The target was the bacterial DNA recombination-mediator protein A.

Target sequence: MKYKIGVFGSAGGEAEIVKATMKSEKIGRAIATAGNIVVTGACPGLPYAAAVGAHESGGEVWGFSPLRNQKDHSKFFPDDDPRVYSKIVFVPKNFPFARDLEVTRKYRNVMSTATCDAGVIIAGRWGTMHEFCSLHDYGRVIGVLVKSGGFADELPRLLKETSKKRKAKIIFESNPVKLVNLVIGELKRRKS

Starting minibinder sequence: MEELIERFVAGYTEEEARDFRRRLRRLIRRRLSPEGILANLYGIDSQEERRETARRYRNGEAPSELDALAWRIAEAAAEEGRR

Structure prediction before any mutation:
């Protein structure tokens, strides 16, 4: 069974984040090595690092772009190698808000998270919060890489303070390979 | 460039240092600008943040010694990639 496992995250620019990018690459590699598909928002940064890790391991990567076609995507993200993606899903040309990049980013997030059987959260800012909330409401398995900074490190506290019943299974772990293995293990348990 | 890398990864485990070098070699083969290399090392996802970070670091305004080393590595790596 090939699971679709998203890798979602964002970080600020500083030398301390170099380790988080290396961990994101390990997460992508671990997903691919286990025979599963990496899903990303086709964006630079932590998600791109995971895409690279998966691709270099011979894995399949599905990117969800907020742009309408490959030409615009490559122009908008010139430093990323598009060959890491096995396929890229674009925003439909007839989408009513196709020219509003902030809206297409959210549209892309809905499509990418809905596609996933599970998601992995690394650090994170506003976009990552949107993706987490979507995965939670869909009842997905969510892995959270603790000690990665950002939103991911706030989640334990935030989840204790909510009174709402959790719809998702949420797994916390600081080791990237162990986190992926725990996520896959939970997915397998759900199928049995 | 090797001296800069050794200083940058001095606090890293052996596996972490090996992973950093592997990633850097990949970036060199991509023939990216110094800005692009730094952005990939740092996982920077916005073009505005990439330009501003590169501008500050180029002007000697890196917030730490490790950040200054990262910029010098990015410059050396970009130069090596253009050969």
């Amino acid at each position: 069974m090939k699971y679709k496992i998203g890798v979602f995250g964002s970080a600020g620019g500083e030398a301390e984040i170099v380790k988080a990018t290396m961990k994101s690459e390990k997460i992508g590699r671990a997903i691919a090595t286990a025979g599963n598909i990496v899903v990303t928002g086709a964006c630079p940064g932590l998600p791109y690092a995971a895409a690279v890790g998966a691709h270099e391991s011979g894995g399949e990567v599905w990117g969800f772009s907020p742009l309408r076609n490959q030409k615009d995507h490559s122009k908008f993200f010139p430093d990323d190698d598009p060959r890491v993606y096995s396929k890229i899903v674009f925003v439909p040309k007839n989408f009513p808000f196709a020219r509003d990049l902030e809206v297409t980013r959210k549209y892309r997030n809905v499509m990418s998270t809905a596609t996933c059987d599970a998601g992995v959260i690394i650090a994170g800012r506003w976009g990552t919060m949107h993706e987490f909330c979507s995965l939670h409401d869909y009842g997905r398995v969510i892995g959270v890489l603790v000690k990665s900074g950002g939103f991911a490190d706030e989640l334990p506290r935030l989840l204790k303070e909510t009174s709402k019943k959790r719809k998702a299974k949420i797994i916390f772990e600081s080791n990237p390979v162990k986190l992926v293995n725990l996520v896959i293990g939970e997915l397998k348990r759900r199928k049995s | 460039m090797e001296e800069l890398i050794e200083r940058f990864v001095a606090g890293y485990t052996e596996e972490e240092a090996r992973d950093f070098r592997r990633r850097l070699r990949r970036l060199i083969r991509r023939r990216l600008s110094p800005e692009g290399i730094l952005a990939n090392l740092y996982g920077i996802d916005s073009q505005e943040e990439r330009r501003e970070t590169a501008r500050r670091y180029r002007n000697g305004e890196a917030p730490s010694e490790l950040d200054a080393l990262a910029w010098r590595i990015a410059e050396a790596a970009a130069e090596e990639g253009r050969r």

All structures and changes in binding described here were predicted by computer, not measured.

## Mutant 1: E16→W + R30→W

In the binder's second helix, E16 formed a salt bridge with target K19, while R30 hydrogen-bonded to target Y48 and the D79 backbone and lay against D81. Predicted affinity fell sharply when both became tryptophan. W16 rested on target V18 and M22, and W30 on Y48 and D81, but the original polar bonds were gone. The new nonpolar contacts apparently could not compensate, although the pairing left each substitution's share unclear.

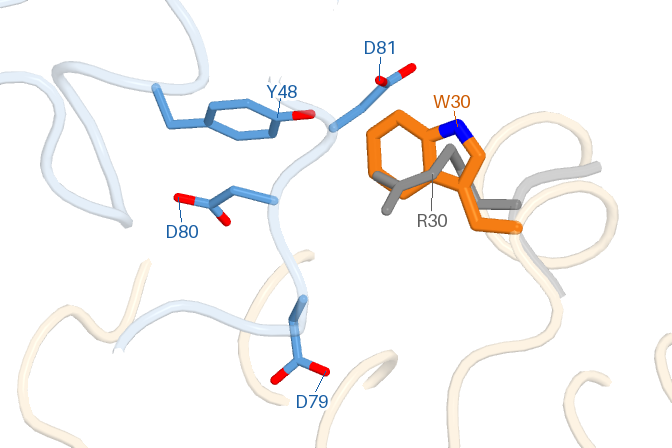
R30→W beside target Y48, D79, D80 and D81, with the old side chain gray, the new one orange and target residues blue. Here and below, any dashes link polar atoms that lie close in one sampled model; the text follows the consensus of the predictions, so the two can differ.

## Mutant 2: G11→I + I44→V

Both binder positions lay in loops, G11 grazing target K19 and I44 touching target G13. This pair brought a steep fall in predicted affinity. No reliable bound arrangement emerged, so contacts could not explain the result. Replacing a flexible glycine with a branched residue may have strained its loop, but the shorter valine could also have contributed.

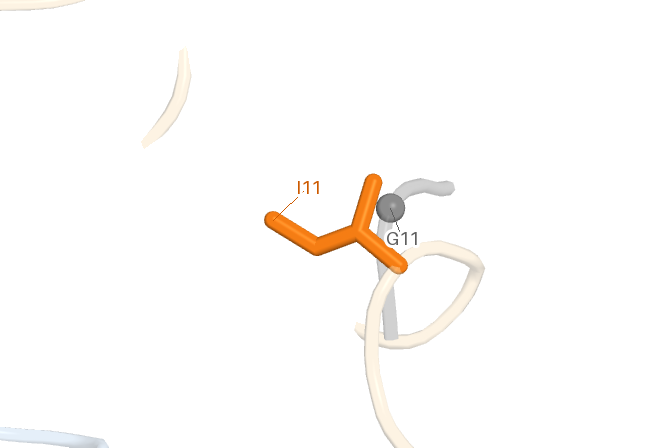
G11→I, with no target residue near enough to be drawn.

## Mutant 3: F8→M + G36→N

F8, in the binder's first helix, covered target A15 and V18, and G36, in the third, only brushed target D79. Predicted affinity fell. M8 kept V18 but lost A15, while N36 gained a hydrogen bond to D79. A flexible methionine may have covered the nonpolar patch less well than a ring, though neither substitution was tested alone.

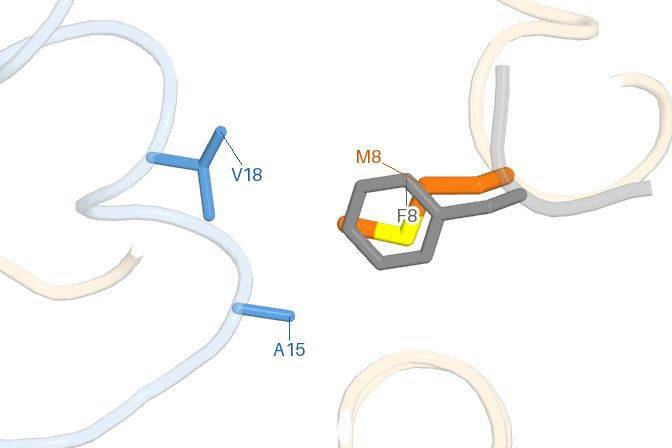
F8→M with target A15 and V18.

## Mutant 4: D67→F

From the binder's fifth helix, D67 hydrogen-bonded to the backbone of target A15. With phenylalanine there, predicted affinity dropped substantially. The ring scarcely reached target G13, and binder F8 and Y42 lost their contact and hydrogen bond, respectively, with A15. The aspartate probably helped position this part of the interface through a bond that phenylalanine's side chain cannot make.

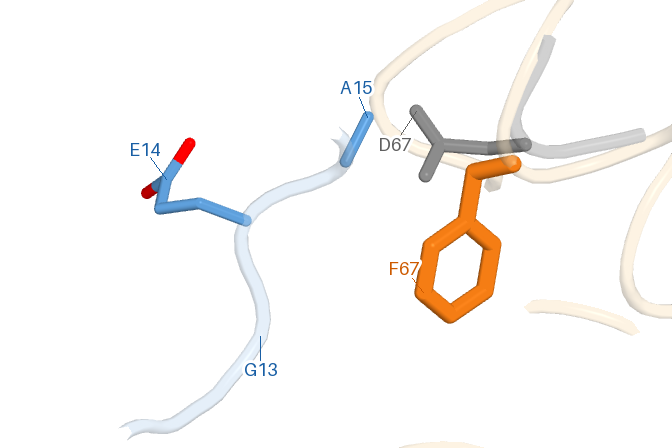
D67→F near target G13, E14 and A15.

## Mutant 5: E16→W

This substitution, now made alone, replaced the binder glutamate that lay along target K19 and paired with its charge. Predicted affinity again fell sharply, and the complex could not be modelled with confidence. Lost charge pairing or added bulk could have been responsible. E16→W was thus sufficient for a large loss, leaving the effect of R30→W unresolved.

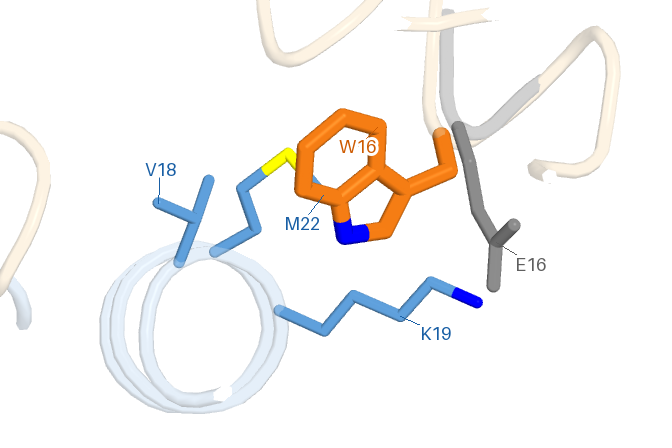
E16→W laid onto the earlier design's pose, with target V18, K19 and M22.

## Mutant 6: Y42→L

Y42, in the binder's third helix, spread across target G13, E14, A15 and V18 and hydrogen-bonded to the A15 backbone. Leucine caused a large fall in predicted affinity. It still touched G13 and A15 and made a main-chain hydrogen bond with G13, but binder E16, D19 and D45 lost salt bridges. Tyrosine's broad ring and hydroxyl probably seated the binder in a way that leucine could not.

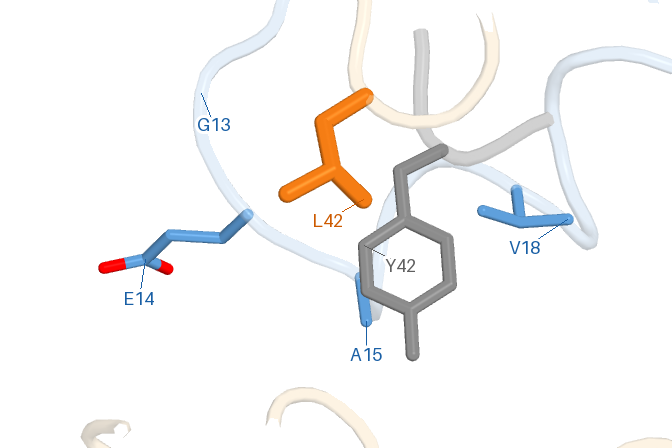
Y42→L with target G13, E14, A15 and V18.

## Mutant 7: Y12→Q + R22→N

The binder's loop residue Y12 leaned on target K19 and M22, and R22, in the second helix, paired with target E25 near the like-charged R29. Predicted affinity declined steeply. The binder shifted, Q12 held on to K19 but not M22, and N22 found no lasting partner. Removing a ring and a charge together may have loosened the original arrangement.

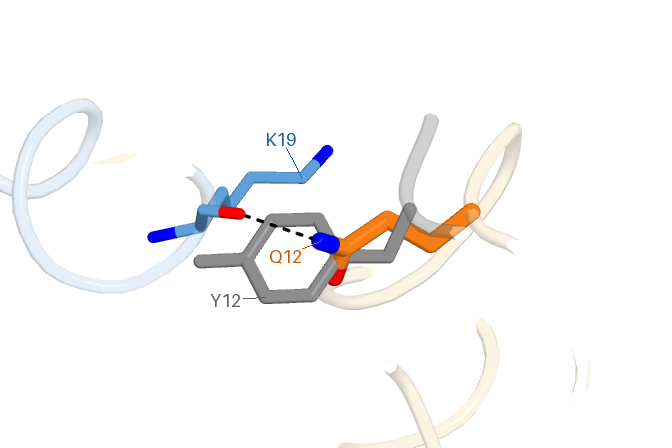
Y12→Q beside target K19, with the old binder laid onto the new pose.

## Mutant 8: E15→Q

Binder E15, in the second helix, formed a salt bridge with target K26. Its neutral counterpart left predicted affinity essentially unchanged, and the starting design remained the running best. Q15 hardly touched K26, suggesting that this bridge contributed little, as is common for charge pairs exposed to water.

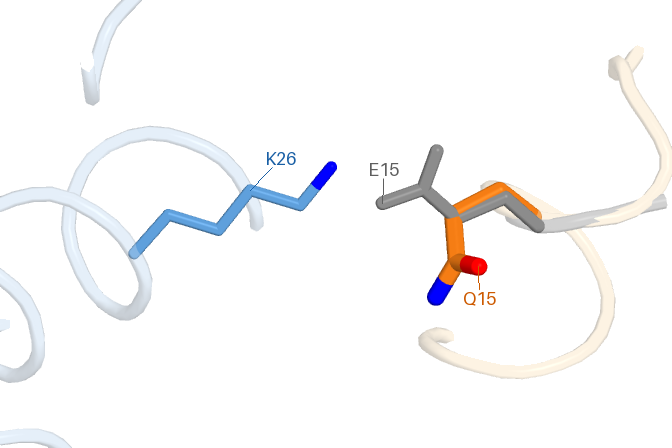
E15→Q with target K26.

## Mutant 9: F8→A + R26→E

Binder F8 covered target A15 and V18, while R26, in the second helix, bridged target E25 and E56 and lay against V52. The fall in predicted affinity was large. A8 made no persistent contact, and E26 placed a negative charge near E56. Lost nonpolar coverage and charge repulsion were both plausible causes.

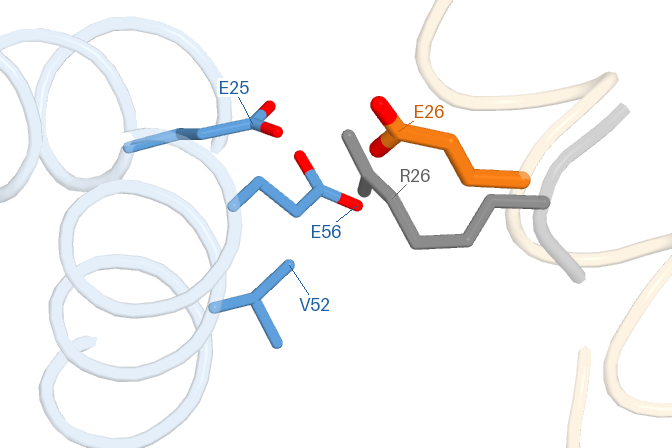
R26→E among target E25, V52 and E56.

## Mutant 10: R23→I

R23, in the binder's second helix, lay against target M22 and E25 and formed a salt bridge with E25. Predicted affinity rose, making this mutant the running best. I23 kept contact with both residues despite losing the bridge. Binder E16 also reached M22, and Q47 gained contacts with target F76 and P78. A compact hydrophobic side chain probably suited the methionine better, while binder R22 and R26 still supplied charge partners for E25.

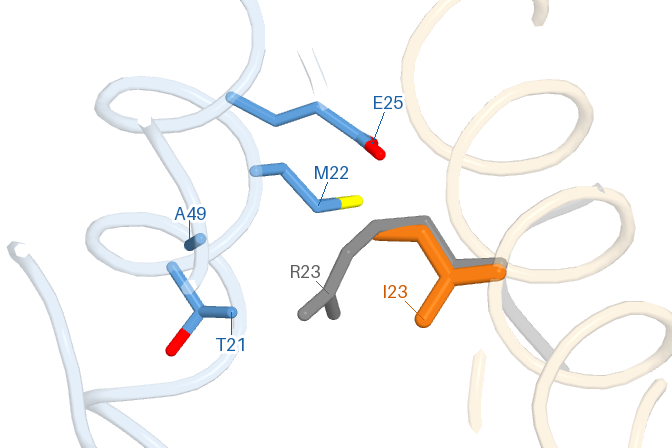
R23→I with target T21, M22, E25 and A49.

## Mutant 11: R26→K + L32→E

Binder R26 paired with target E25 and E56 and touched V52, whereas the loop residue L32 now only skimmed target D79. Relative to the running best, predicted affinity fell markedly. K26 preserved the salt bridges but lost V52 and sat near the positive target R29, and E32 made no steady contact. Lysine may have fitted less well than arginine, or the new glutamate may have been unfavorable near the acidic D79 loop.

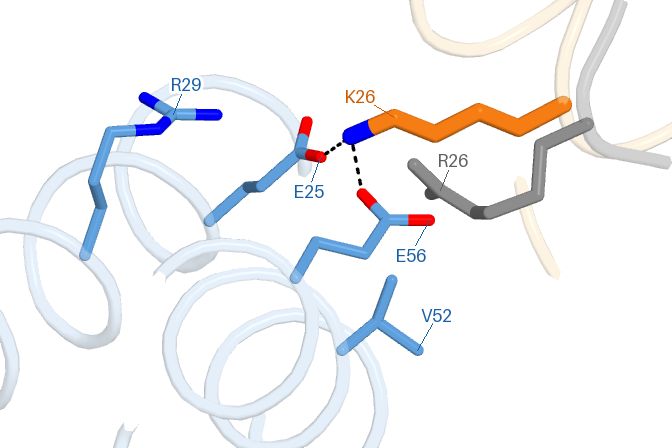
R26→K among target E25, R29, V52 and E56.

## Mutant 12: D19→E + G43→A

D19, in the binder's second helix, paired with target K26, and the loop residue G43 lightly touched target A11, T21, G45 and L46. Together the substitutions raised predicted affinity, and both joined R23→I in the running best. The longer E19 lay against target M22 and switched its salt bridge to R29, while the A43 methyl group nestled against G45 and L46. Better reach and better filling of a small space could each have helped.

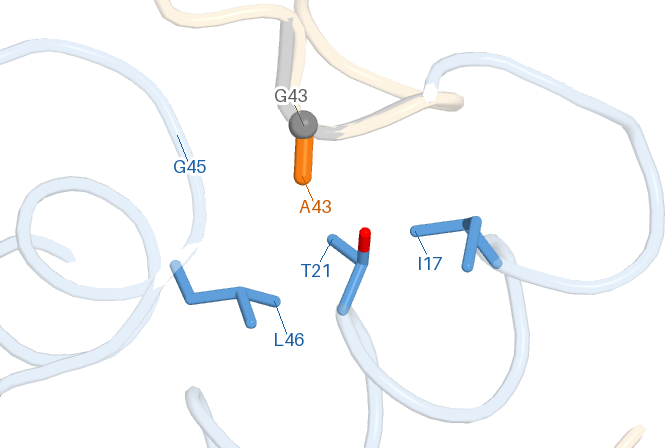
G43→A with target I17, T21, G45 and L46.

## Mutant 13: E19→Y

The binder's newly acquired E19 touched target M22 and paired with R29. Tyrosine lowered predicted affinity. It contacted M22, E25 and K26, but made a hydrogen bond to R29 in place of the salt bridge. A negative charge seemed to serve this basic patch better than broader contact did.

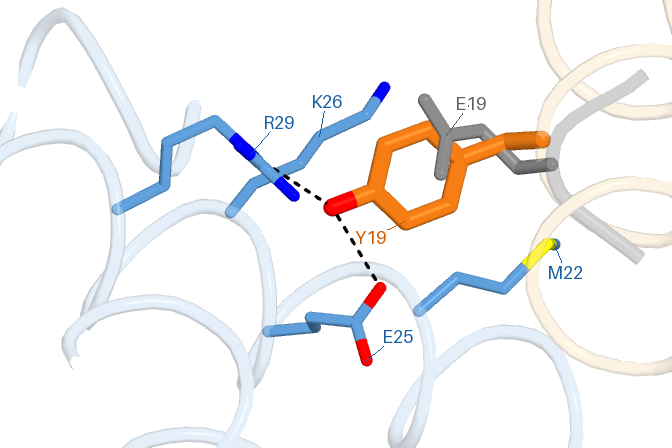
E19→Y with target M22, E25, K26 and R29.

## Mutant 14: F20→L + R30→A

In the binder's second helix, F20 rested on target V18, and R30 bonded to the target D79 backbone and touched D81. Predicted affinity went down. L20 reached both V18 and M22, but A30 had no stable partner, and binder F8 lost contact with target A15 and V18. The cost may have come from releasing the acidic loop, rearranging the nonpolar cluster, or both.

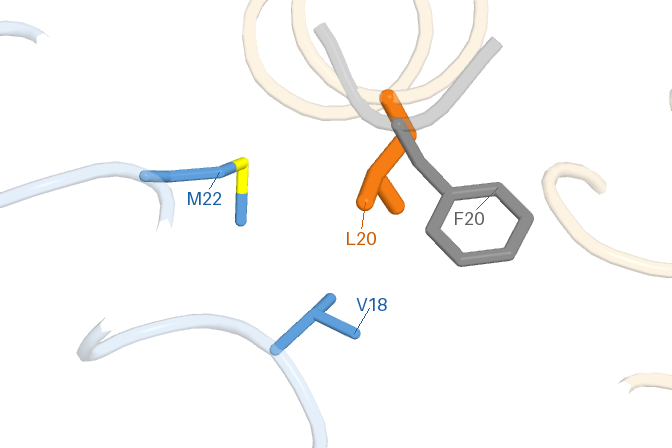
F20→L with target V18 and M22.

## Mutant 15: R50→K + L66→K

R50, in the binder's fourth helix, formed a salt bridge with target D79, and L66, in the fifth, touched target A15. Predicted affinity held roughly steady, and the running best was retained. K50 maintained the bridge and K66 the A15 contact, presumably because lysine offers both a positive tip and a nonpolar stem.

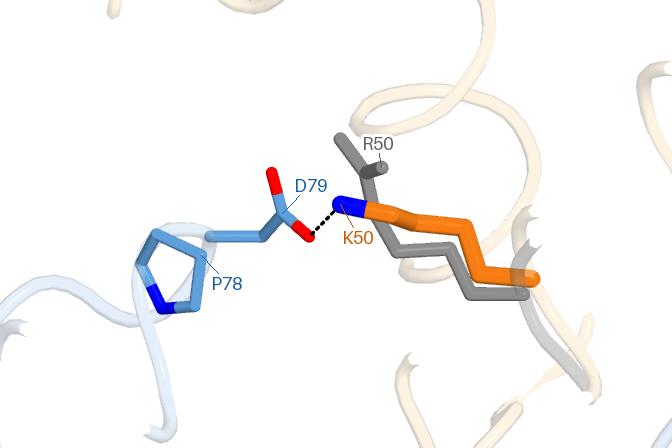
R50→K near target P78 and D79.

## Mutant 16: R26→Y + I44→T

Binder R26 bridged target E25 and E56 beside V52, and I44 contacted target G13. The result was a fall in predicted affinity. Y26 hydrogen-bonded to target Y48 and lay against V52 and E56, but could form no salt bridge. T44 only grazed target G13, P44 and G45. Lost charge pairing and looser loop contact were both possible explanations.

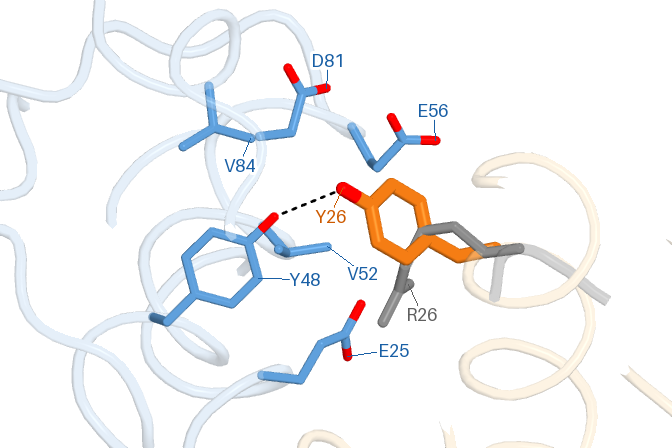
R26→Y with target E25, Y48, V52, E56, D81 and V84.

## Mutant 17: L41→F

L41, in the binder's third helix, hydrogen-bonded through its backbone to target T21. Predicted affinity showed no clear change, so leucine stayed. F41 preserved the bond and added contact with target V18. Tolerance of the ring was consistent with an interaction that depended mainly on the main chain.

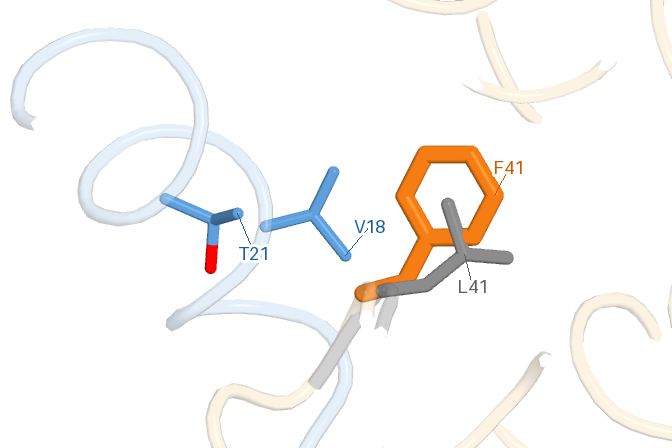
L41→F with target V18 and T21.

## Mutant 18: R50→L

Binder R50 lay against target D79 and paired with its charge. With leucine, predicted affinity stayed about level, and the substitution was not kept. L50 made only glancing contact with D79, while binder Q47 gained a hydrogen bond to it. The salt bridge appeared dispensable, perhaps because Q47 compensated.

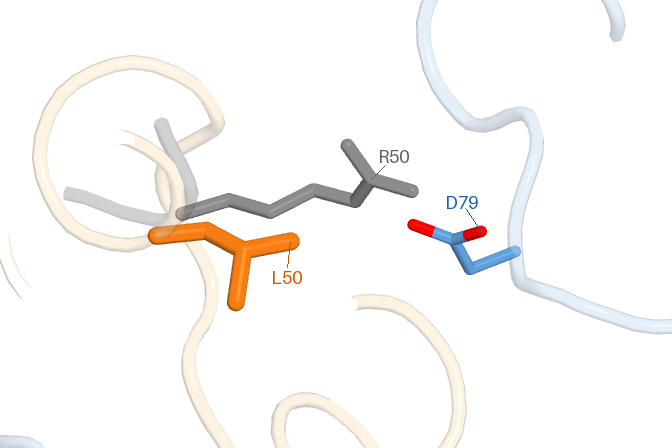
R50→L beside target D79.

## What the predictions favored

The best design was mutant 12, carrying D19→E + R23→I + G43→A. Its predicted affinity was far above that of the starting design, and its interface was modelled with confidence.

Final sequence: MEELIERFVAGYTEEEAREFRRILRRLIRRRLSPEGILANLYAIDSQEERRETARRYRNGEAPSELDALAWRIAEAAAEEGRR

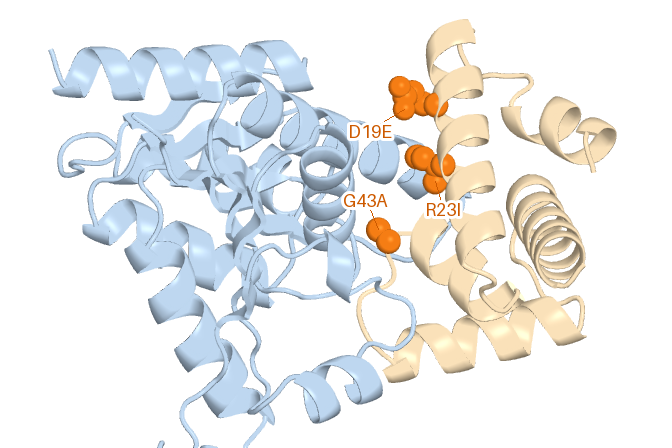
The final complex, with the target pale blue, the binder pale orange and side chains that differ from the start as orange spheres.

The predictions favored nonpolar coverage of target A15, V18 and M22, supported by specific polar bonds. Single substitutions gave the clearest evidence: tyrosine at binder position 42 and aspartate at 67 to bond with the A15 backbone, glutamate at 16 beside target K19, isoleucine at 23 against target M22, and glutamate at 19 facing target R29.

Paired substitutions suggested, less firmly, keeping aromatic rings at binder positions 8, 12 and 20, arginines at 22, 26 and 30 toward the target's acidic residues, glycine at 11 and isoleucine at 44, with a small alanine at 43 against target G45 and L46. Binder positions 15, 41, 50 and 66 tolerated the alternatives tried.

The changes to avoid, by these predictions, were aromatic replacements for the binder's acidic residues at 16, 19 and 67, a smaller aliphatic residue at 42, and probably a negative charge at 26. Salt bridges were not equally valuable: those from positions 15, 23 and 50 could be given up without lowering predicted affinity.